# Design review: a minibinder against a DUF5666 domain-containing protein

The target is a DUF5666 domain-containing protein, possibly one domain of it.

Target sequence: MIHPALYPALLLLCLAACSRVPTPASPADASAGLPPDQAALIALPHDIKAKVSDPGQQTDQFCAQFKKYDAFSDWRGTVKDLRISTIDGTADLEIDIGRSIRLEAIIPKTDPVYGSLRGLTLGAPITVTGRFTHANNDADCLYYFGPFGVRLSALASH

Starting binder sequence: DLKEDVAYEVEKLIRYFAEAMLEFIDDNEDGITPEELIEKAEFLGSFFLNRFIKKVESILEREKQ

In silico complex, binder last:
Amino acid sequence: MIHPALYPALLLLCLAACSRVPTPASPADASAGLPPDQAALIALPHDIKAKVSDPGQQTDQFCAQFKKYDAFSDWRGTVKDLRISTIDGTADLEIDIGRSIRLEAIIPKTDPVYGSLRGLTLGAPITVTGRFTHANNDADCLYYFGPFGVRLSALASH
Amino acid sequence: DLKEDVAYEVEKLIRYFAEAMLEFIDDNEDGITPEELIEKAEFLGSFFLNRFIKKVESILEREKQ
């Protein structure tokens, strides 16, 4: 049976409640304070797809904006995956920063940030500071949801 | 060891490619021609394969040290 009308009513109620009652009682309300640059990046693939239907043009427009991203501070995310190399202990950390956009940090044991990895579990909320590596130049932005290479200078768990 | 690290990269390659293809299919509600699907699969496959190769090269370099 079809109940498609229930979705719009529930969605409208949620939106109205969020706009009329600014009560920061949940993690979702804390996420409303995302850094403006983080919020812009996680919206960018969706914004481009809403106005551009040609896949090649979508990629070109995304890459034009992605190249402007460099340093970032106090971005909020969750641990999507963490793998410790069995060769030398290098960590491969994948972070979901919202709307399925992912960052990837390769962290050798000699990196000052390495100690901050202790005790991290999948799904754990974290705050990260660093910069995009742009290690593959134009190839880094060919897929709009990443994972995007970063070098972290700080990582804090919550 | 080398095999475990490379196996992890193989798992990532497959996961990334599948997620990217499913996202593409989901975002094209008005339909996808066979030609468009094949072109996207070739593009994303090449993209993630090249990243996999660079990861394996890095793993091999670190093992030498």
């Amino acid at each position: 049976m079809i109940h498609p009308a229930l979705y719009p009513a529930l969605l409208l109620l949620c939106l109205a409640a969020c706009s009329r009652v600014p009560t920061p009682a949940s993690p979702a309300d804390a996420s409303a304070g995302l850094p403006p640059d983080q919020a812009a990046l996680i919206a960018l693939p969706h914004d481009i797809k809403a106005k551009v239907s040609d896949p090649g043009q979508q990629t070109d427009q995304f890459c034009a904006q992605f190249k402007k991203y460099d340093a970032f501070s106090d971005w909020r995310g969750t641990v999507k995956d963490l793998r410790i190399s069995t060769i030398d202990g290098t960590a491969d950390l994948e972070i979901d920063i919202g709307r399925s956009i992912r960052l990837e940090a390769i962290i050798p044991k000699t990196d000052p940030v390495y100690g901050s990895l202790r005790g991290l579990t999948l799904g754990a909320p974290i705050t990260v500071t660093g910069r995009f590596t742009h290690a593959n130049n134009d190839a880094d932005c060919l897929y709009y949801f990443g994972p995007f290479g970063v070098r972290l200078s700080a990582l804090a768990s919550h | 060891d080398l095999k475990e690290d490379v196996a992890y990269e193989v798992e990532k390659l497959i996961r990334y490619f599948a997620e990217a293809m499913l996202e593409f299919i989901d975002d094209n509600e008005d339909g996808i021609t066979p030609e468009e699907l094949i072109e996207k699969a070739e593009f994303l496959g090449s993209f993630f394969l090249n990243r996999f190769i660079k990861k394996v090269e890095s793993i091999l370099e670190r093992e030498k040290q």

All structures here are modeled, and the effects on binding are computed estimates that no experiment has tested.

## 1. D5E, K12N and R62L

In the starting binder, Asp5 forms a salt bridge with target Arg83 and hydrogen bonds to target Ser85 and Thr86. Binder Lys12 pairs with target Asp92 and Glu104, and binder Arg62 with target Asp88.

Computed binding goes down sharply. Binder Glu5 keeps its salt bridge but loses the Ser85 hydrogen bond, Asn12 has no stable partner, and Leu62 only rests against Asp88. Removing two positive charges from an acidic surface is a likely cause, though the mutations cannot be separated here.

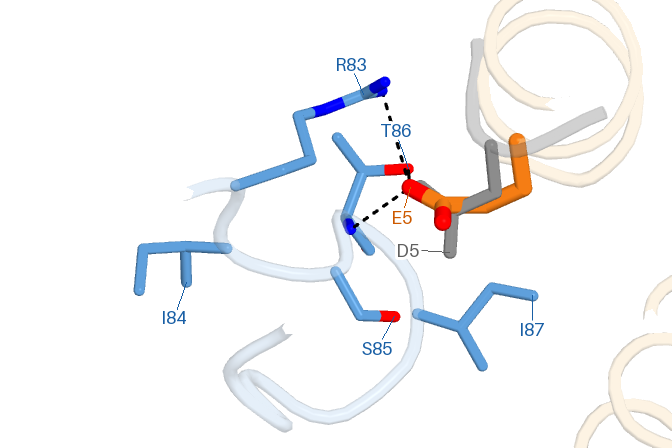
D5E beside target Arg83, Ser85, Thr86 and Ile87, with the old side chain gray, the new one orange and target residues blue. The close-ups each come from a single predicted structure, whose polar contacts are dashed; the text goes by what most predictions agree on, which may be fewer bonds.

## 2. D1N, F48L and R62K

Binder Asp1 hydrogen bonds through its backbone to target Thr86, binder Phe48 lies against target Tyr143, and binder Arg62 contacts target Asp88 and Thr90.

Predicted affinity falls steeply, so the starting design remains the incumbent. Binder Asn1 keeps one of two backbone bonds, Leu48 leaves Tyr143, and Lys62 retains the Asp88 salt bridge without reaching Thr90. Binder Glu23 also loses its salt bridge to target Lys49. Several small losses may be adding up.

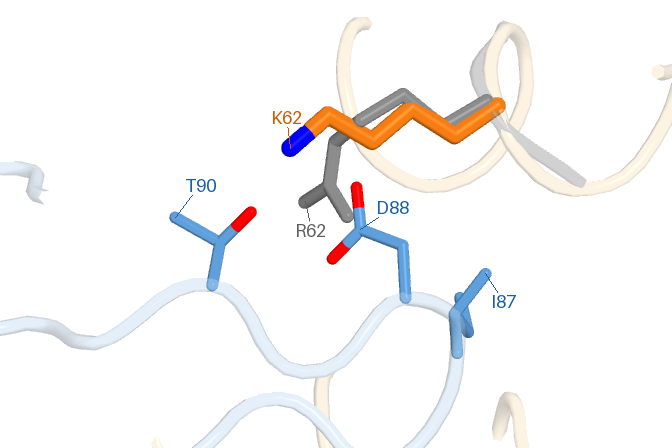
R62K near target Ile87, Asp88 and Thr90, with the old binder overlaid on the new pose.

## 3. D1S, E9Q and K40R

Binder Asp1 bonds to target Thr86, binder Glu9 sits near the like charge of target Asp92, and binder Lys40 has no lasting contact.

The combination is predicted to be advantageous and becomes the incumbent. Binder Gln9 now hydrogen bonds to Asp92, Ser1 keeps one backbone bond to Thr86, and Arg40 grazes target Pro55, Tyr143 and Tyr144. Relief of charge repulsion is a plausible explanation, but no variant isolates it.

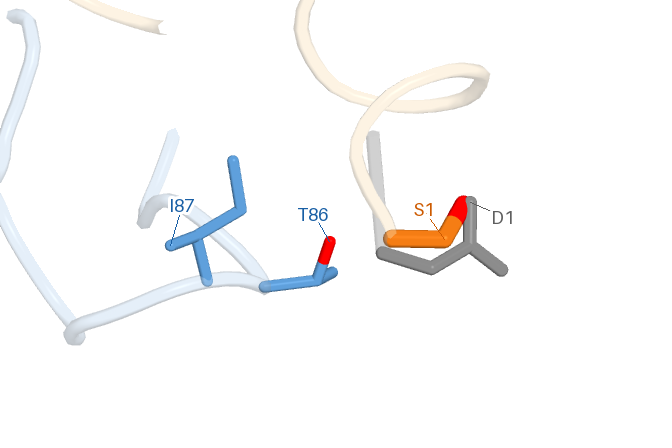
D1S beside target Thr86 and Ile87.

## 4. E4D, A20G and K54Q

In the binder's first helix, Glu4 hydrogen bonds to target Arg83 and Thr86, and Ala20 sits against target Tyr143. In its second helix, Lys54 brushes target Asn136.

Computed binding is essentially unchanged, and the incumbent stays. Binder Asp4 loses the Thr86 bond and Gly20 hardly reaches Tyr143, while Gln54 bonds to Asn136 and binder Arg51 pairs with target Asp140. The gains may offset the losses, or all may be minor.

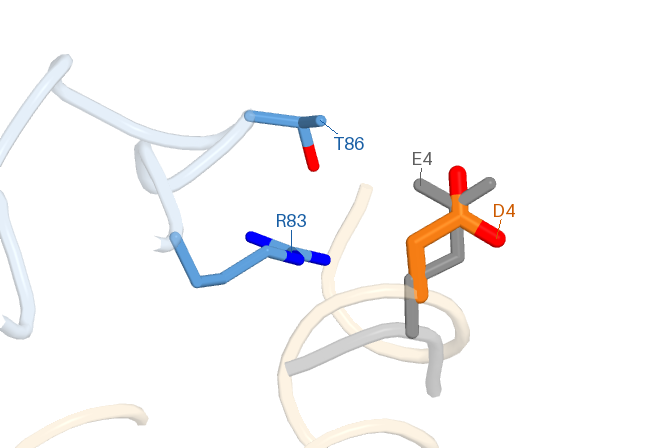
E4D beside target Arg83 and Thr86.

## 5. Y16V, E23W and L44M

Binder Tyr16 hydrogen bonds to target Glu94 and lies against target Arg102 and Pro147. Binder Glu23 pairs with target Lys49 and touches target Phe145, while binder Leu44 meets target Tyr143.

Predicted affinity falls. Binder Val16 and Met44 make only glancing contacts, and Trp23 rests on target Ser100 and Phe145 with no salt bridge. Valine has neither the reach nor the hydroxyl of tyrosine, which may contribute along with the lost charge pair.

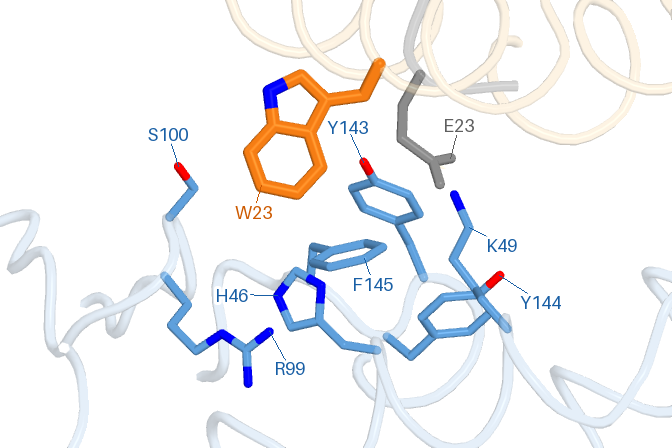
E23W among target residues including Lys49, Ser100 and Phe145.

## 6. L44F

Binder Leu44, in the second helix, contacts target Tyr143.

The mutation is predicted to be tolerated, with no clear gain, and is not carried forward. Binder Phe44 meets the same tyrosine, suggesting that there is room for a ring but that leucine already supplies the useful hydrophobic contact.

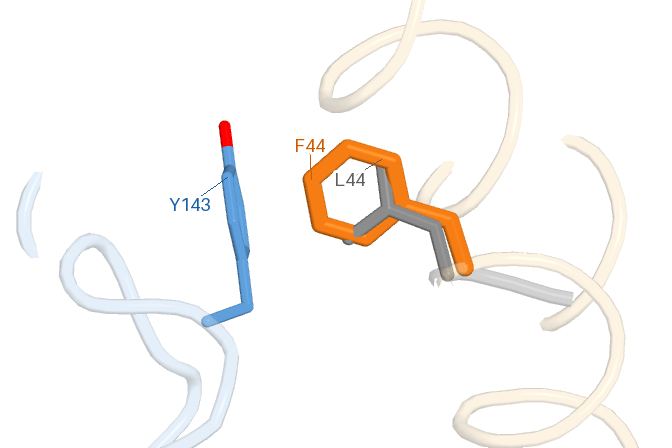
L44F beside target Tyr143.

## 7. D5N, R40Y and L44F

Binder Asp5 pairs with target Arg83 and bonds to target Ser85 and Thr86. Binder Arg40 skims target Pro55, Tyr143 and Tyr144, and binder Leu44 rests on Tyr143.

This variant is predicted to be severely damaging. Binder Asn5 still bonds to Ser85 and Thr86 but loses the salt bridge and the bond to the Thr86 backbone. Binder Tyr40 settles on Pro55, and Phe44 on Tyr143. Since L44F alone is neutral, suspicion falls on D5N, R40Y or both.

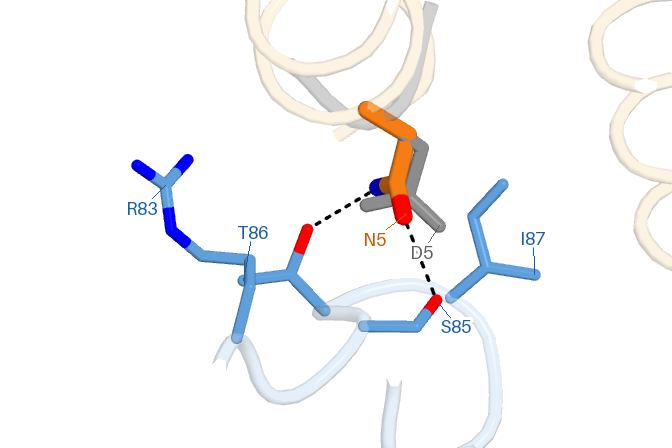
D5N beside target Arg83, Ser85, Thr86 and Ile87.

## 8. R40W, F47Y and R62N

All three sites lie in the binder's second helix. Arg40 lightly touches the target around Pro55, Phe47 covers target Leu142 and Tyr143, and Arg62 pairs with target Asp88 and hydrogen bonds to target Thr90.

Computed binding goes down by a wide margin. Binder Trp40 leans on Pro55 and Tyr47 keeps both partners, but Asn62 scarcely reaches Asp88. The lost arginine interactions are the most visible explanation, although either new aromatic residue could add to the cost.

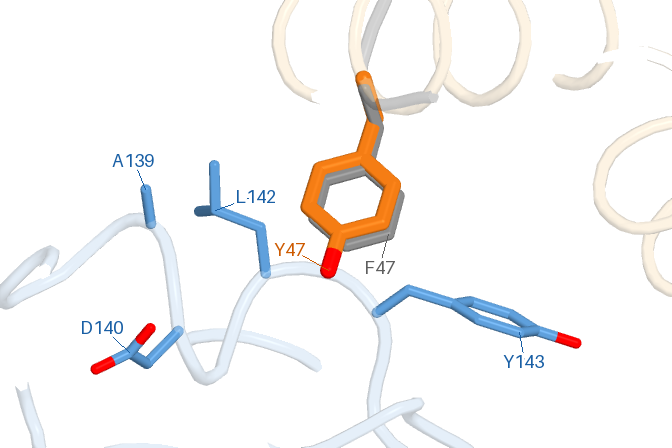
F47Y near target Ala139, Asp140, Leu142 and Tyr143, with the old binder overlaid on the new pose.

## 9. R62L

Binder Arg62, near the end of the second helix, engages the target's loop residue Asp88 and nearby Thr90.

With this single mutation, predicted affinity falls. Binder Leu62 touches Asp88 but can form neither the salt bridge nor the Thr90 hydrogen bond. The site appears to need those polar interactions, consistent with the losses in the earlier variants that replace this arginine.

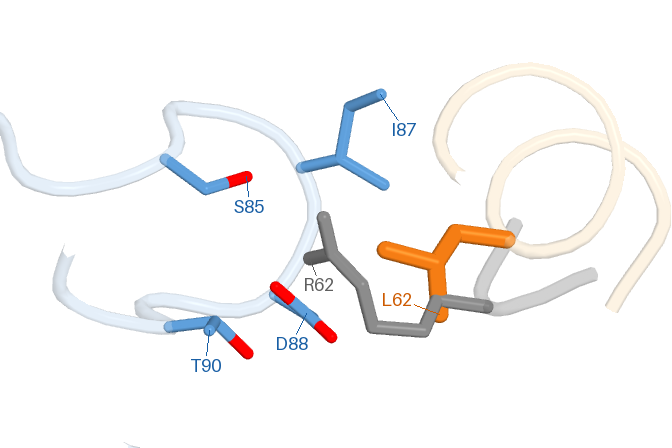
R62L beside target Ser85, Ile87, Asp88 and Thr90.

## 10. F43M

Binder Phe43 lies against Leu142, a helical residue of the target.

The change is predicted to be damaging. Binder Met43 only grazes Leu142, and new contacts from binder Phe47 to target Ala139 and Asp140 do not compensate. A rigid ring may fill this space, or support its neighbors, better than a flexible chain.

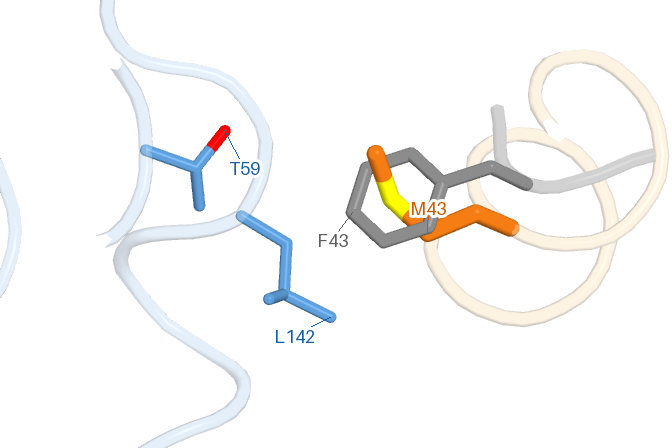
F43M beside target Thr59 and Leu142.

## 11. F48I

Binder Phe48 is one of several hydrophobic side chains around target Tyr143.

Computed binding holds about level, and the incumbent is retained. Binder Ile48 has no persistent target contact and binder Leu44 also disengages from Tyr143, while binder Arg51 gains a salt bridge to target Asp140. The ring seems dispensable, or its loss is compensated. The same goes for the bond from binder Gln9 to target Asp92, which also disappears.

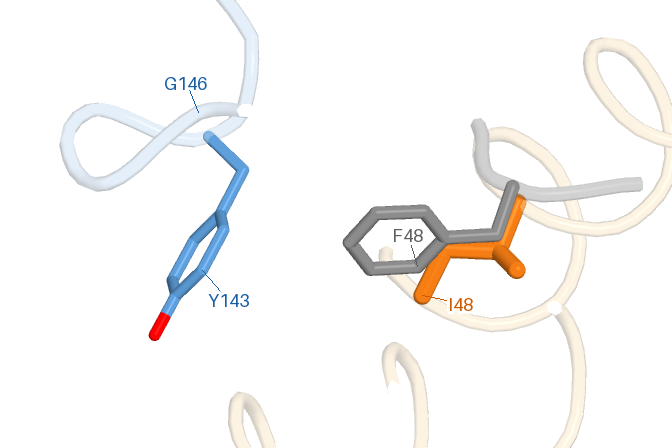
F48I beside target Tyr143 and Gly146.

## 12. E23I, F43L and E63V

Binder Glu23 contacts target Lys49 and Phe145, binder Phe43 meets target Leu142, and binder Glu63 rests against target Ile87.

Predicted affinity falls for this variant. Binder Ile23, Leu43 and Val63 each keep the hydrophobic partner, but the Lys49 salt bridge is gone. That loss is a reasonable suspect, as is removal of the ring at binder position 43, given the F43M result.

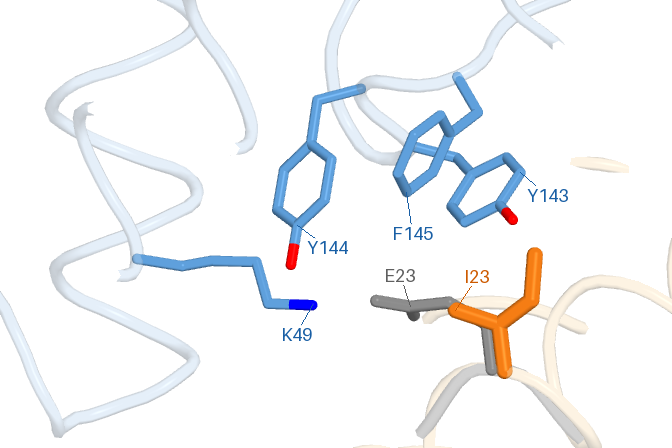
E23I beside target Lys49, Tyr143, Tyr144 and Phe145.

## 13. Y8H, E23M and F48I

Binder Tyr8 hydrogen bonds to target Asp81 and lies across target Arg83 and Asp92. Binder Glu23 pairs with target Lys49, and binder Phe48 touches target Tyr143.

Computed binding goes down. Binder His8 preserves the tyrosine's contacts, Met23 touches only target Phe145, and Ile48 has no regular partner. The salt bridge from binder Asp5 to Arg83 also breaks. As F48I alone is neutral, the other two mutations are likelier causes, perhaps through the two missing charge pairs.

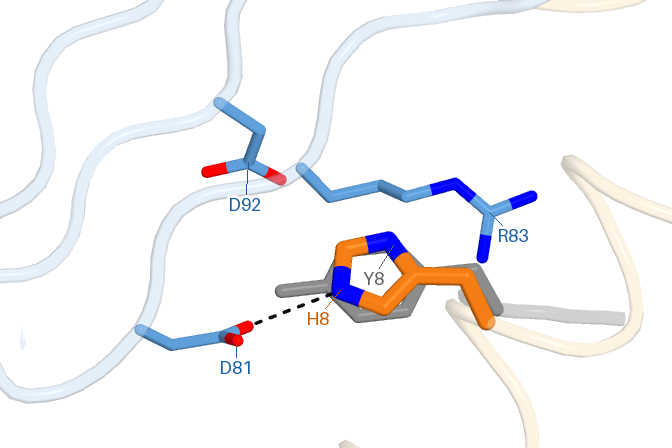
Y8H beside target Asp81, Arg83 and Asp92.

## 14. S1Q, L2T and R40K

At the binder's amino terminus, Ser1 makes a backbone bond to target Thr86 and Leu2 brushes target Ile87. Binder Arg40 just reaches target Pro55, Tyr143 and Tyr144.

Together the mutations are predicted to be damaging. Binder Gln1 and Thr2 keep the old contacts, Lys40 loses its hold on the target, and binder Glu4 no longer bonds to Thr86. These small differences do not clearly explain the result.

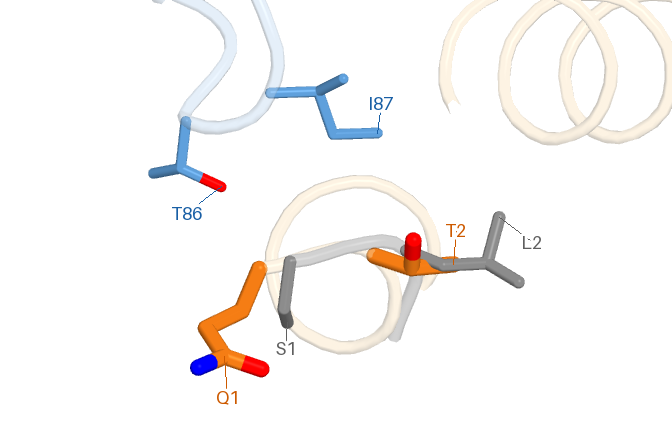
S1Q and L2T beside target Thr86 and Ile87.

## 15. F47I

Binder Phe47 spans target Leu142 and Tyr143.

Predicted affinity rises, and this variant becomes the incumbent. Binder Ile47 contacts Leu142 alone, binder Phe43 gives up its packing there, and binder Arg51 gains a hydrogen bond to the backbone of target Asp140. The smaller, branched side chain may let the second helix sit more comfortably against the target, even with less aromatic contact.

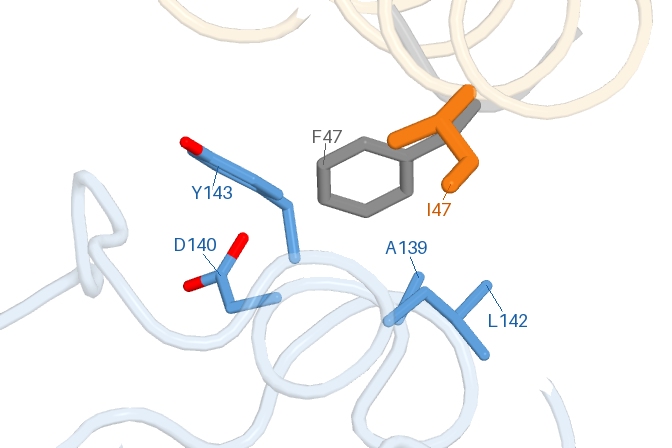
F47I beside target Ala139, Asp140, Leu142 and Tyr143.

## 16. A20Y, I47L and R62F

Binder Ala20 touches target Tyr143, binder Ile47 meets target Leu142, and binder Arg62 holds target Asp88 and Thr90.

Computed binding goes down heavily. Binder Tyr20 adds hydrogen bonds to the target backbone at Tyr143, Phe145 and Gly146, and binder Leu47 touches both Leu142 and Tyr143. However, binder Phe62 offers only packing against target Ile87 and Asp88, and binder Arg51 loses its bond to target Asp140. Removing Arg62 probably contributes, and the bulky tyrosine may also displace neighbors, since binder Leu44 leaves Tyr143.

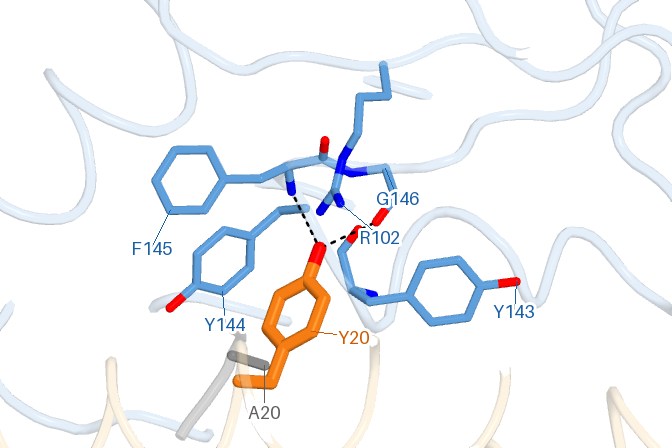
A20Y beside target Arg102 and the loop from Tyr143 to Gly146.

## 17. E61K

Binder Glu61, late in the second helix, makes no sustained contact with the target.

The charge reversal is predicted to be tolerated, without displacing the incumbent. Binder Lys61 finds no partner either, so the position is probably too far from the target for its charge to matter.

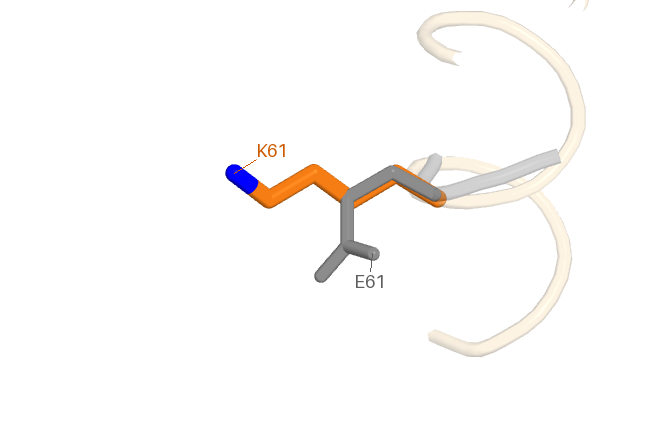
E61K, with no target residue near enough to draw.

## 18. L60I

Binder Leu60, in the same helix, has no stable target partner.

Predicted affinity stays about the same, and the incumbent stands. Binder Ile60 also remains clear of the target, as expected for a conservative exchange outside the interface.

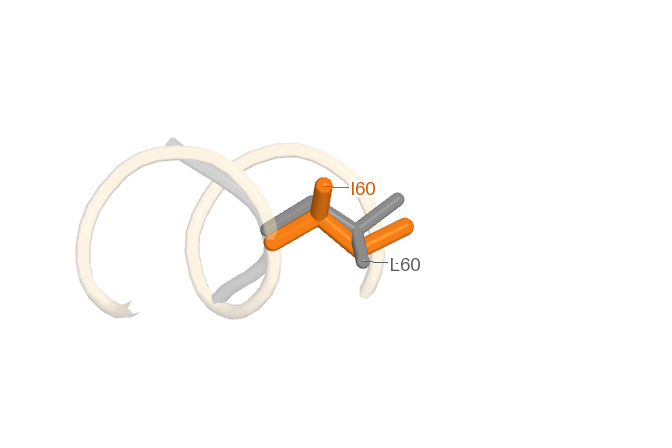
L60I, with no target residue within drawing range.

## The final design and what the target wants

The best design is variant 15, which carries D1S, E9Q, K40R and F47I. Its computed binding is far better than that of the start, and its interface is modeled with confidence.

Final binder sequence: SLKEDVAYQVEKLIRYFAEAMLEFIDDNEDGITPEELIERAEFLGSIFLNRFIKKVESILEREKQ

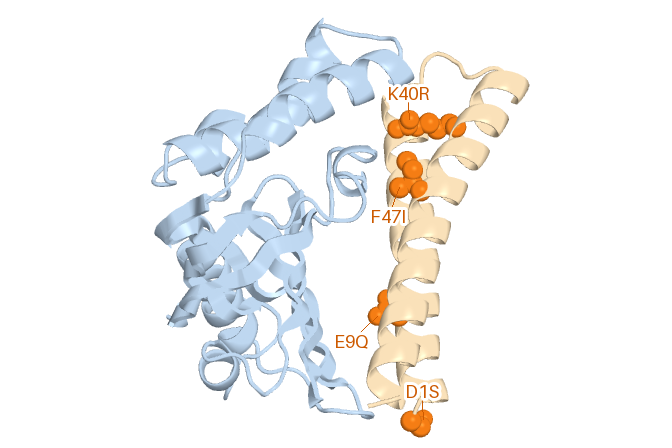
The final complex, with the target pale blue, the binder pale orange and side chains that differ from the start as orange spheres.

Along the target's strands, the predictions favor matched charges on the binder's first helix. Binder Asp5 pairs with target Arg83, Lys12 with target Asp92 and Glu104, Arg15 with target Asp81 and Glu94, and Glu19 with target Arg102. Binder Tyr8 and Tyr16 add rings that also hydrogen bond, while Glu23 and Asp27 meet target Lys49 further along. A neutral amide appears preferable to an acid at binder position 9. This evidence comes from combined mutations, or from modeled contacts alone for binder positions 15, 19 and 27.

Around target Leu142 and Tyr143, the predictions favor hydrophobic side chains of the right shape. On the binder, isoleucine outperforms phenylalanine at position 47 and phenylalanine outperforms methionine at 43, while 44 accepts leucine or phenylalanine and 48 accepts phenylalanine or isoleucine. At binder position 62 they favor arginine, which reaches both target Asp88 and Thr90.

The changes to avoid are replacing binder Arg62 and removing the charges of Asp5, Lys12 or Glu23, since every variant that does so has lower predicted affinity. Binder positions 60 and 61 appear to leave room for variation.